User: The target is a bacterial cysteine-rich small domain-containing protein.

Target sequence: MNYKFNQNKNCEFFPCHKMENTENFNCLFCYCPLYMLGNECGGKYKYTAGGIKDCSDCILPHIKDVGYDHIQKKMMEVIEIVRNEHLKEIGEEDKIISLK

Starting minibinder sequence: QTILSLFRQGRHEEVASHLLAKILELHERRGLSPKMMKHAEIHFPSMVESMAEEMRRNPDIWEIMAERADPLLQ

Structure prediction before any mutation:
Amino acid sequence: MNYKFNQNKNCEFFPCHKMENTENFNCLFCYCPLYMLGNECGGKYKYTAGGIKDCSDCILPHIKDVGYDHIQKKMMEVIEIVRNEHLKEIGEEDKIISLK
Amino acid sequence: QTILSLFRQGRHEEVASHLLAKILELHERRGLSPKMMKHAEIHFPSMVESMAEEMRRNPDIWEIMAERADPLLQ
Repeated sequence: MNYKFNQNKNCEFFPCHKMENTENFNCLFCYCPLYMLGNECGGKYKYTAGGIKDCSDCILPHIKDVGYDHIQKKMMEVIEIVRNEHLKEIGEEDKIISLK
Repeated sequence: QTILSLFRQGRHEEVASHLLAKILELHERRGLSPKMMKHAEIHFPSMVESMAEEMRRNPDIWEIMAERADPLLQ
């Protein structure tokens, strides 16, 4: 298995976004790990009237190689959000410090 | 057991599982739809394998990330 690419053509949602060449459609990040980055995700998004981030028109995470690499470049930012949200949950918000 | 200790033991799939599970939990709280949650469940094993292989191929940067994620098991 190529660990940077996965395609499940038997998935009932495949392809879950319109893409001209489905051979390059990567299912590996069908839920995009960058969702929590909000405006900093680098993808295409809009917000609903209720404030929900809508990425239904975004193909970036599905583009073979390009999308994979983009997600890896932002992984540290994702890790920091995960850390900080967890620290809030366990009552250790005082340990949330600047990385820089 | 902490995330960093699991990483140093070479238990990369377990580290990936903890990280991805937490990411998904946070997405659900932010209103990610049931349809997208089903997508995450379908692809979760493949994402774990992919992230674990990234850890094997890029251990220096992933050790730094594991250290930052260390509180997740507290």

Expert: All structures and binding changes here come from a computational model of the interface, not from measurement.

User: The first trial mutates binder His18 to Leu, His39 to Met and Pro71 to Asp. What happens?

Expert: Predicted binding is about the same, so the starting design remains the parent sequence. Met39 covers the same target residues as histidine, and position 18 makes no steady contact either way. Asp71 gains a salt bridge to target Arg83, but binder Lys22 loses one to target Glu89, perhaps cancelling the benefit.

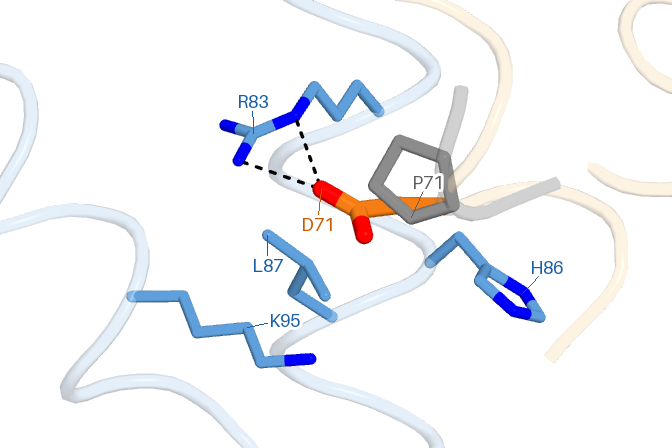
Pro71 to Asp near target Arg83, His86 and Leu87, with the old side chain gray, the new one orange and target residues blue. Here and below, any dashes link polar atoms that lie close in one sampled model; the description keeps to bonds found in a majority of the models.

User: What about Arg29 to Tyr, Ala40 to Leu and Met65 to Phe?

Expert: These are predicted to weaken binding. Tyr29 gives up the salt bridge to target Glu89, and Leu40 loses alanine's contact with target Tyr31, possibly because it is too bulky. Phe65 keeps methionine's hydrophobic partners.

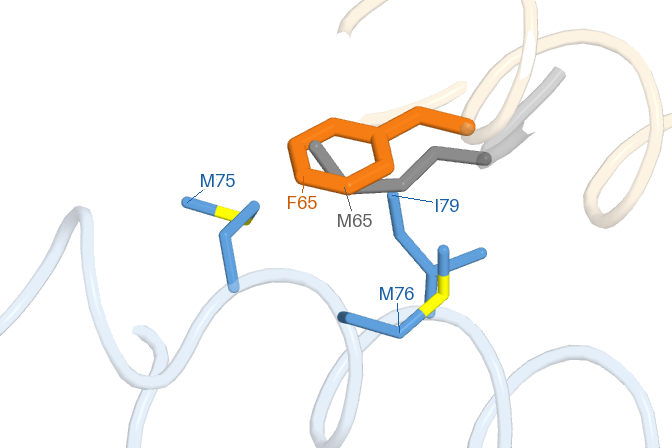
Met65 to Phe beside target Met75, Met76 and Ile79.

User: And Glu25 to Ala, Arg29 to Phe and Glu49 to Lys?

Expert: The prediction hardly moves. Ala25 removes a negative charge near target Glu89, while Phe29 removes the salt bridge to it, so repulsion and attraction may vanish together. Lys49 finds no steady partner.

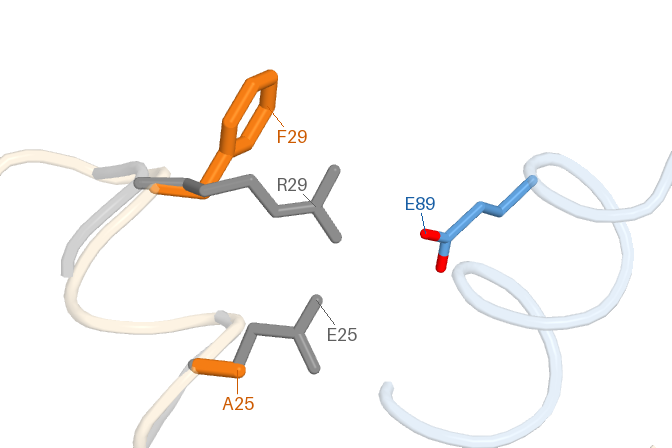
Arg29 to Phe and Glu25 to Ala near target Glu89.

User: How do Glu25 to Arg, Trp62 to Met and Arg68 to Glu fare?

Expert: They leave predicted binding essentially unchanged. Arg25 forms no steady salt bridge, and Met62 loses tryptophan's contact with target Met75. Glu68 turns attraction to target Glu80 into repulsion, but also ends the repulsion from target Arg83, which may compensate.

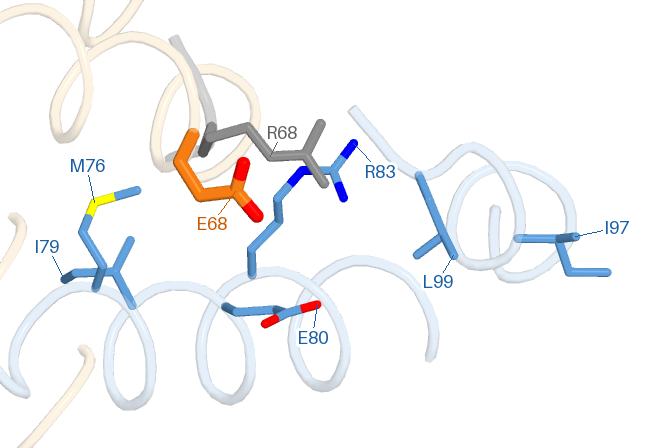
Arg68 to Glu near target Ile79, Glu80 and Arg83.

User: Suppose the mutations are Arg30 to Pro, Pro71 to Tyr and Leu72 to Ile?

Expert: Predicted binding is far weaker, and the binder cannot be placed reliably. In the parent sequence, Arg30 pairs with target Glu85, while Pro71 and Leu72 meet target His86. Proline lacks a backbone hydrogen-bond donor and may disrupt the binder's second helix.

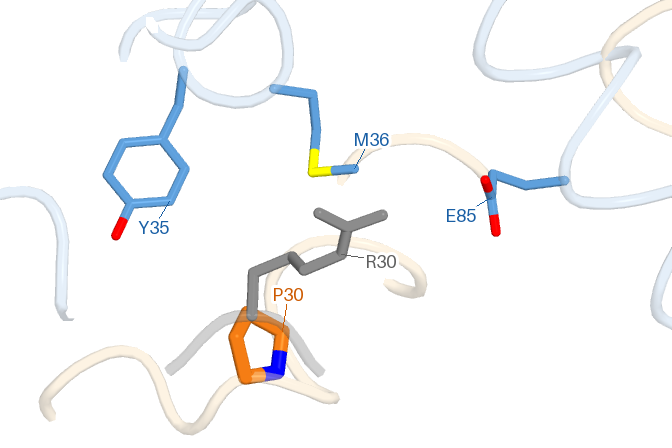
Arg30 to Pro, overlaid on the parent's pose, near target Tyr35, Met36 and Glu85.

User: What follows from Leu26 to Glu, His43 to Gln and Asp60 to Ala?

Expert: This variant is predicted to bind more tightly and becomes the parent sequence. Where histidine only made close contact, Gln43 hydrogen-bonds to target Asn6 and the backbone of target Cys27. Its amide plausibly suits this polar loop, though no mutation is isolated. Glu26 stays against target Met36 despite the like charge of target Glu85, and position 60 still has no steady contact.

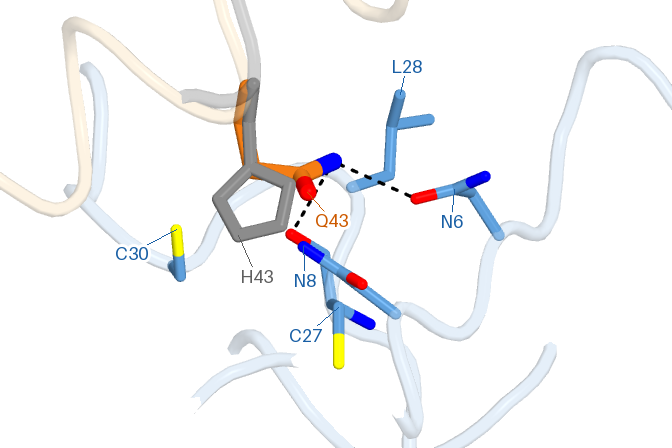
His43 to Gln among target Asn6, Asn8, Cys27 and Cys30.

User: On that parent, what about Leu32 to Met, Arg57 to Gln and Arg68 to Lys?

Expert: The variant comes out level in the prediction and is not kept. Met32 adds target Tyr31 to its contact with target Tyr35, Gln57 still rests on target Tyr3, and Lys68 retains the salt bridge to target Glu80. The main interactions survive.

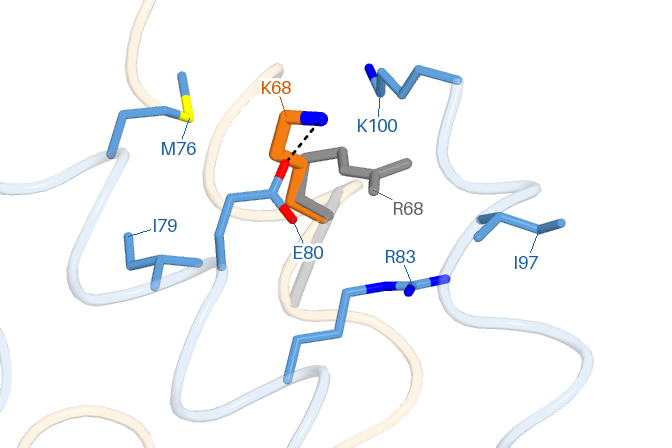
Arg68 to Lys near target Met76, Glu80 and Arg83.

User: And binder Met36 to Gln, Met51 to Ile, Ile64 to Val and Leu72 to Lys?

Expert: They come out behind in the prediction. Gln36 only grazes target Tyr31, Ile51 loses target Met75, and Lys72 leaves target Val82 and His86, although Val64 retains target Met76. Reduced hydrophobic packing is a likely cause.

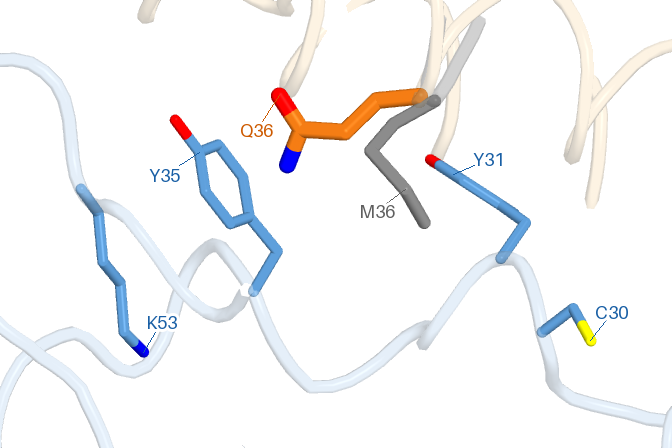
Binder Met36 to Gln near target Tyr31, Tyr35 and Lys53.

User: How about Arg30 to His, Ser46 to Ala and Glu53 to Asp?

Expert: Binding is predicted to weaken. His30 still touches target Met36 but lacks arginine's hydrogen bond to its backbone, perhaps for want of reach. Ala46 stays peripheral, and Asp53 keeps the contact with target Tyr3.

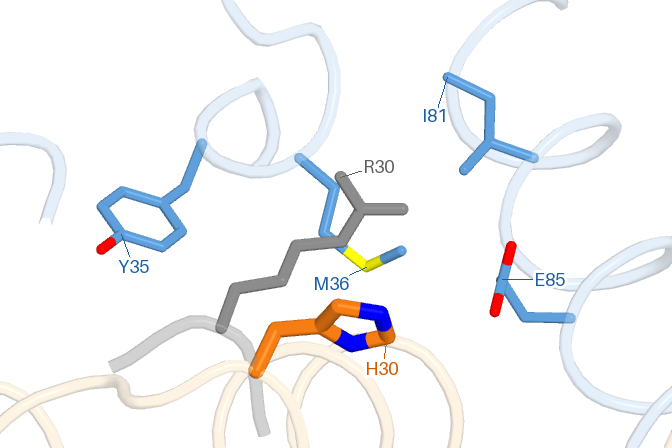
Arg30 to His beside target Met36 and Glu85.

User: What do His27 to Phe and Trp62 to Val do?

Expert: The pair is predicted to bind more weakly. Phe27 occupies histidine's site, but its nonpolar ring cannot hydrogen-bond to the backbone of target Pro33 and Met36. The smaller Val62 loses target Met75. Either loss could matter.

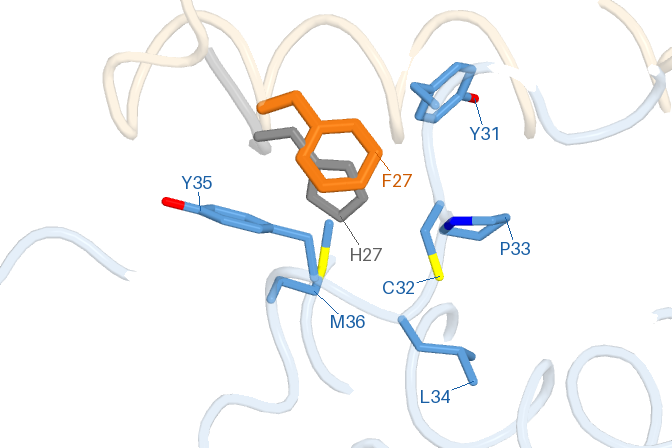
His27 to Phe among target Tyr31, Pro33, Tyr35 and Met36.

User: And His27 to Tyr, with Arg57 to Lys and Leu72 to Arg?

Expert: Predicted binding is weaker. Tyr27 hydrogen-bonds to the backbone of target Cys32 but gives up histidine's bonds. Lys57 stays on target Tyr3, while Arg72 loses target Val82 and only brushes target His86, suggesting that charge suits leucine's site poorly.

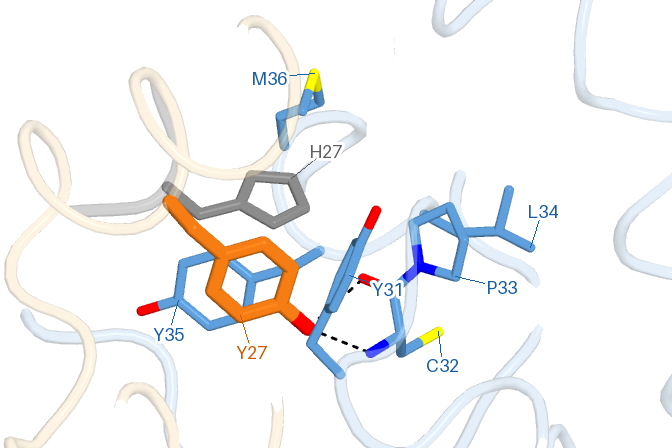
His27 to Tyr near target Tyr31, Cys32 and Tyr35.

User: What happens with Lys22 to His, Arg30 to Leu, Ala40 to Val and Leu72 to Tyr?

Expert: The variant falls behind in the prediction. Leu30 touches target Met36 but cannot hydrogen-bond to its backbone, a possible cause. Tyr72 gains a bond to the backbone of target Ile79 while leaving target His86. His22 remains marginal, and Val40 keeps target Tyr31.

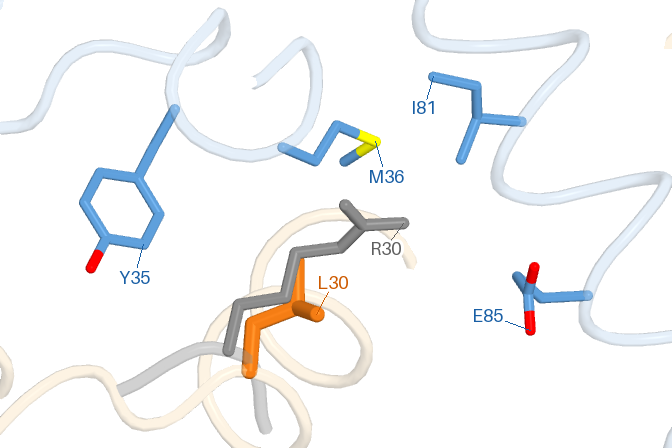
Arg30 to Leu near target Tyr35, Met36 and Glu85.

User: How do His27 to Ser, Lys35 to Arg, Lys38 to Arg and Met65 to Arg compare?

Expert: They are predicted to strengthen binding, and all enter the parent sequence. The small Ser27 replaces histidine's bonds with one to target Tyr31. Arg65 keeps packing against target Met75 and Ile79 while hydrogen-bonding to target Gln72, and binder Arg30 regains its salt bridge to target Glu85. Arg35 and Arg38 make little or no contact. The new polar interactions may help, but the credit cannot be divided.

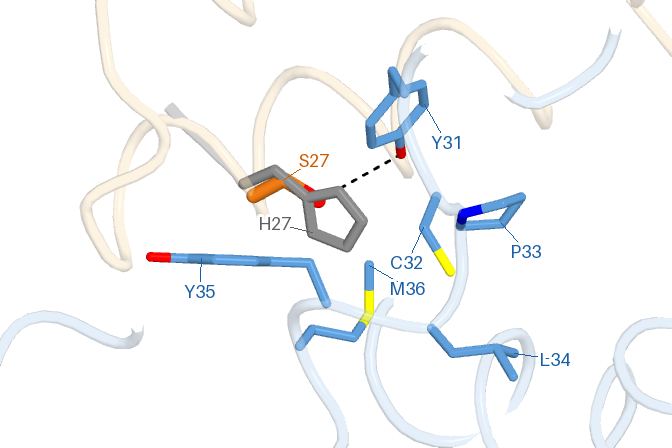
His27 to Ser near target Tyr31, Pro33 and Met36.

User: From there, what about Leu24 to Pro, Ser27 to Gly, Arg30 to Ala and Glu54 to Asp?

Expert: The variant comes out far behind in the prediction, with no dependable binding position. In the parent sequence, Leu24 and Ser27 hold target Tyr31, Arg30 holds target Met36 and Glu85, and Glu54 bonds to target Tyr3 and Tyr68. Besides disturbing these contacts, the mutations put proline and glycine into a helix, probably destabilizing it.

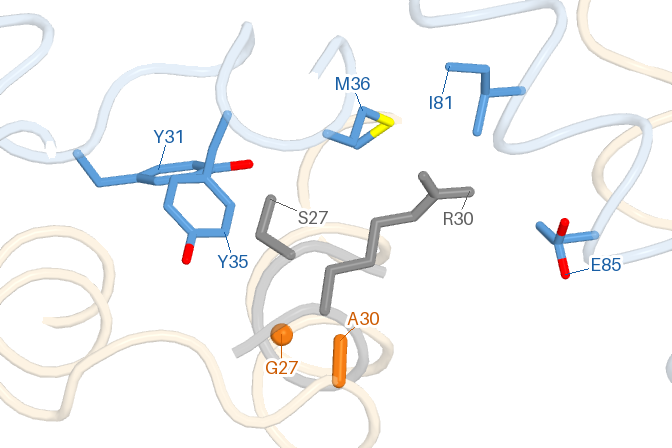
Arg30 to Ala and Ser27 to Gly, overlaid on the parent's pose, near target Tyr31, Met36 and Glu85.

User: And Arg57 to Ala with Arg65 to Tyr?

Expert: Predicted binding barely changes, so the parent sequence stays. Ala57 nearly loses target Tyr3. Tyr65 drops the hydrogen bonds to target Gln72 but covers target Met75, Met76 and Ile79, suggesting that packing can substitute for those bonds.

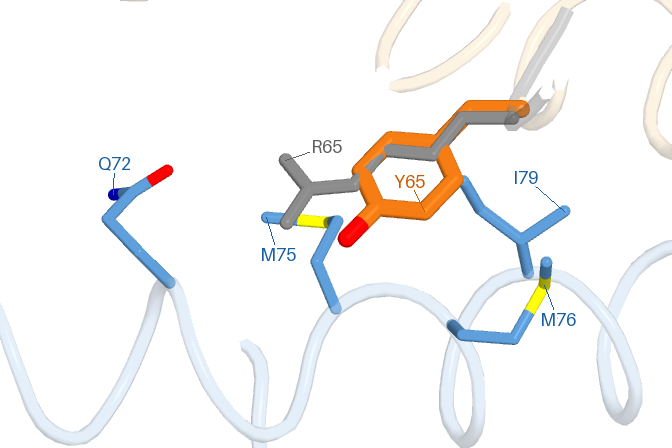
Arg65 to Tyr beside target Gln72, Met75, Met76 and Ile79.

User: What about Lys22 to Arg, Arg30 to Tyr, Glu54 to Phe and Gln74 to Met?

Expert: The binder is predicted to bind much more weakly, and its pose shifts. Phe54 trades the hydrogen bonds to target Tyr3 and Tyr68 for packing around target Phe29 and Met75. Tyr30 loses target Met36 and Glu85. Arg22 pairs with that glutamate, but both it and Met74 let go of target His86. The new contacts apparently cannot replace the old polar anchors.

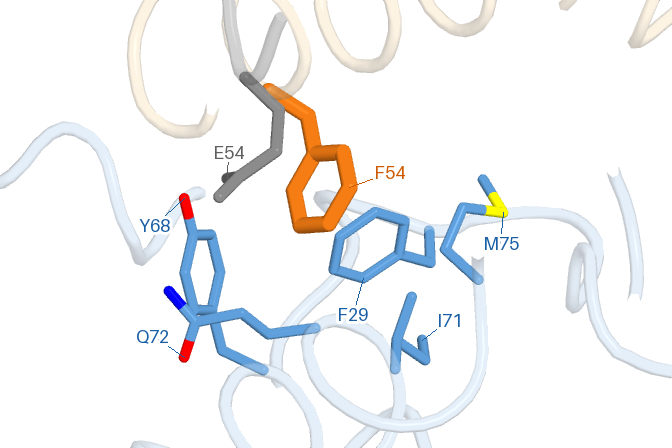
Glu54 to Phe, with the old binder overlaid on the new pose, near target Phe29, Tyr68 and Met75.

User: And Arg30 to Phe, Ser46 to Thr, Ser50 to Gln and Glu54 to His?

Expert: Together they are predicted to weaken binding. Thr46 reaches target Asn6, and Gln50 extends serine's backbone bonding from target Tyr3 to target Asn2 and Phe5. However, Phe30 loses arginine's polar interactions and His54 loses glutamate's hydrogen bonds, which may outweigh those gains.

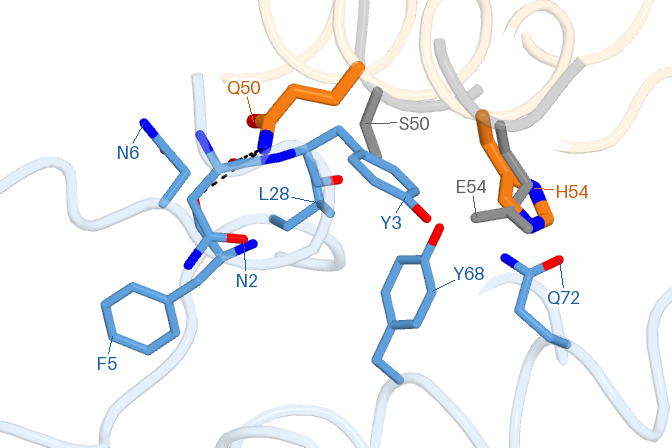
Ser50 to Gln and Glu54 to His near target Asn2, Tyr3, Phe5 and Tyr68.

User: What do Phe44 to Trp and Arg57 to Gln give?

Expert: They come out ahead in the prediction and are kept. The contacts do not clearly explain why: neither residue at 44 steadily touches the target, and Gln57 rests on target Tyr3 as arginine does. Binder Ser27 and Gly31 gain contacts with target Tyr35, while others to target Met75 disappear. Trp44 might adjust the binder's internal packing.

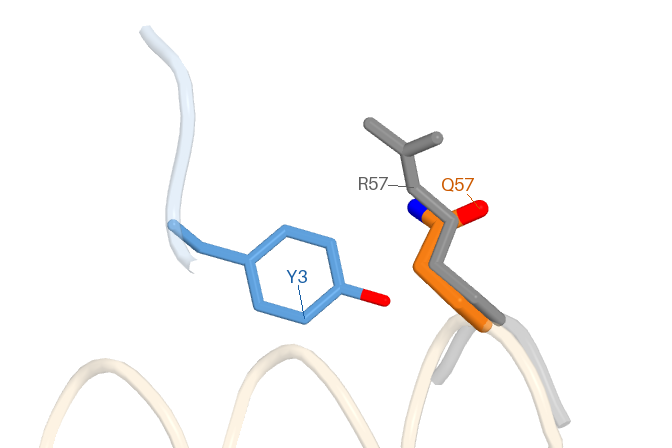
Arg57 to Gln beside target Tyr3.

User: Which design is best overall, and what does this target want?

Expert: That last variant is best, and is predicted to bind far more tightly than the start: QTILSLFRQGRHEEVASHLLAKILEESERRGLSPRMMRHAEIQWPSMVESMAEEMRQNPAIWEIRAERADPLLQ

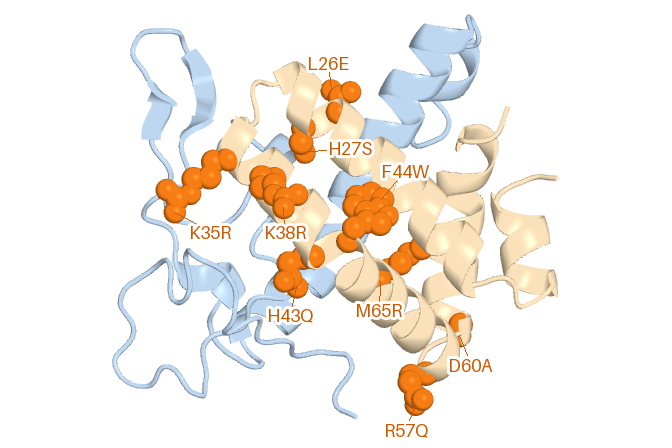
The final complex, with the target pale blue, the binder pale orange and side chains that differ from the start as orange spheres.

The predictions favor hydrophobic packing surrounded by well-placed polar anchors, although mutations made in groups leave individual roles uncertain. Binder Ile23, Leu24, Leu32, Ala40 and Met47 surround target Tyr31, with small, polar Ser27 bonding to it. Binder Gln43 and Ser50 supply hydrogen bonds to the target's loops, and position 65 takes a large side chain over target Met75 and Ile79.

The strongest patterns favor keeping binder Arg30 for the target's Met36 backbone, Glu54 for target Tyr3 and Tyr68, and Leu72 against target Val82 and His86. Every variant replacing one of these comes out behind in the prediction. Binder positions 57 and 68 appear more tolerant. The predictions also argue against phenylalanine or tyrosine at 27, larger side chains at 40, and proline or glycine within the helix that faces target Tyr31.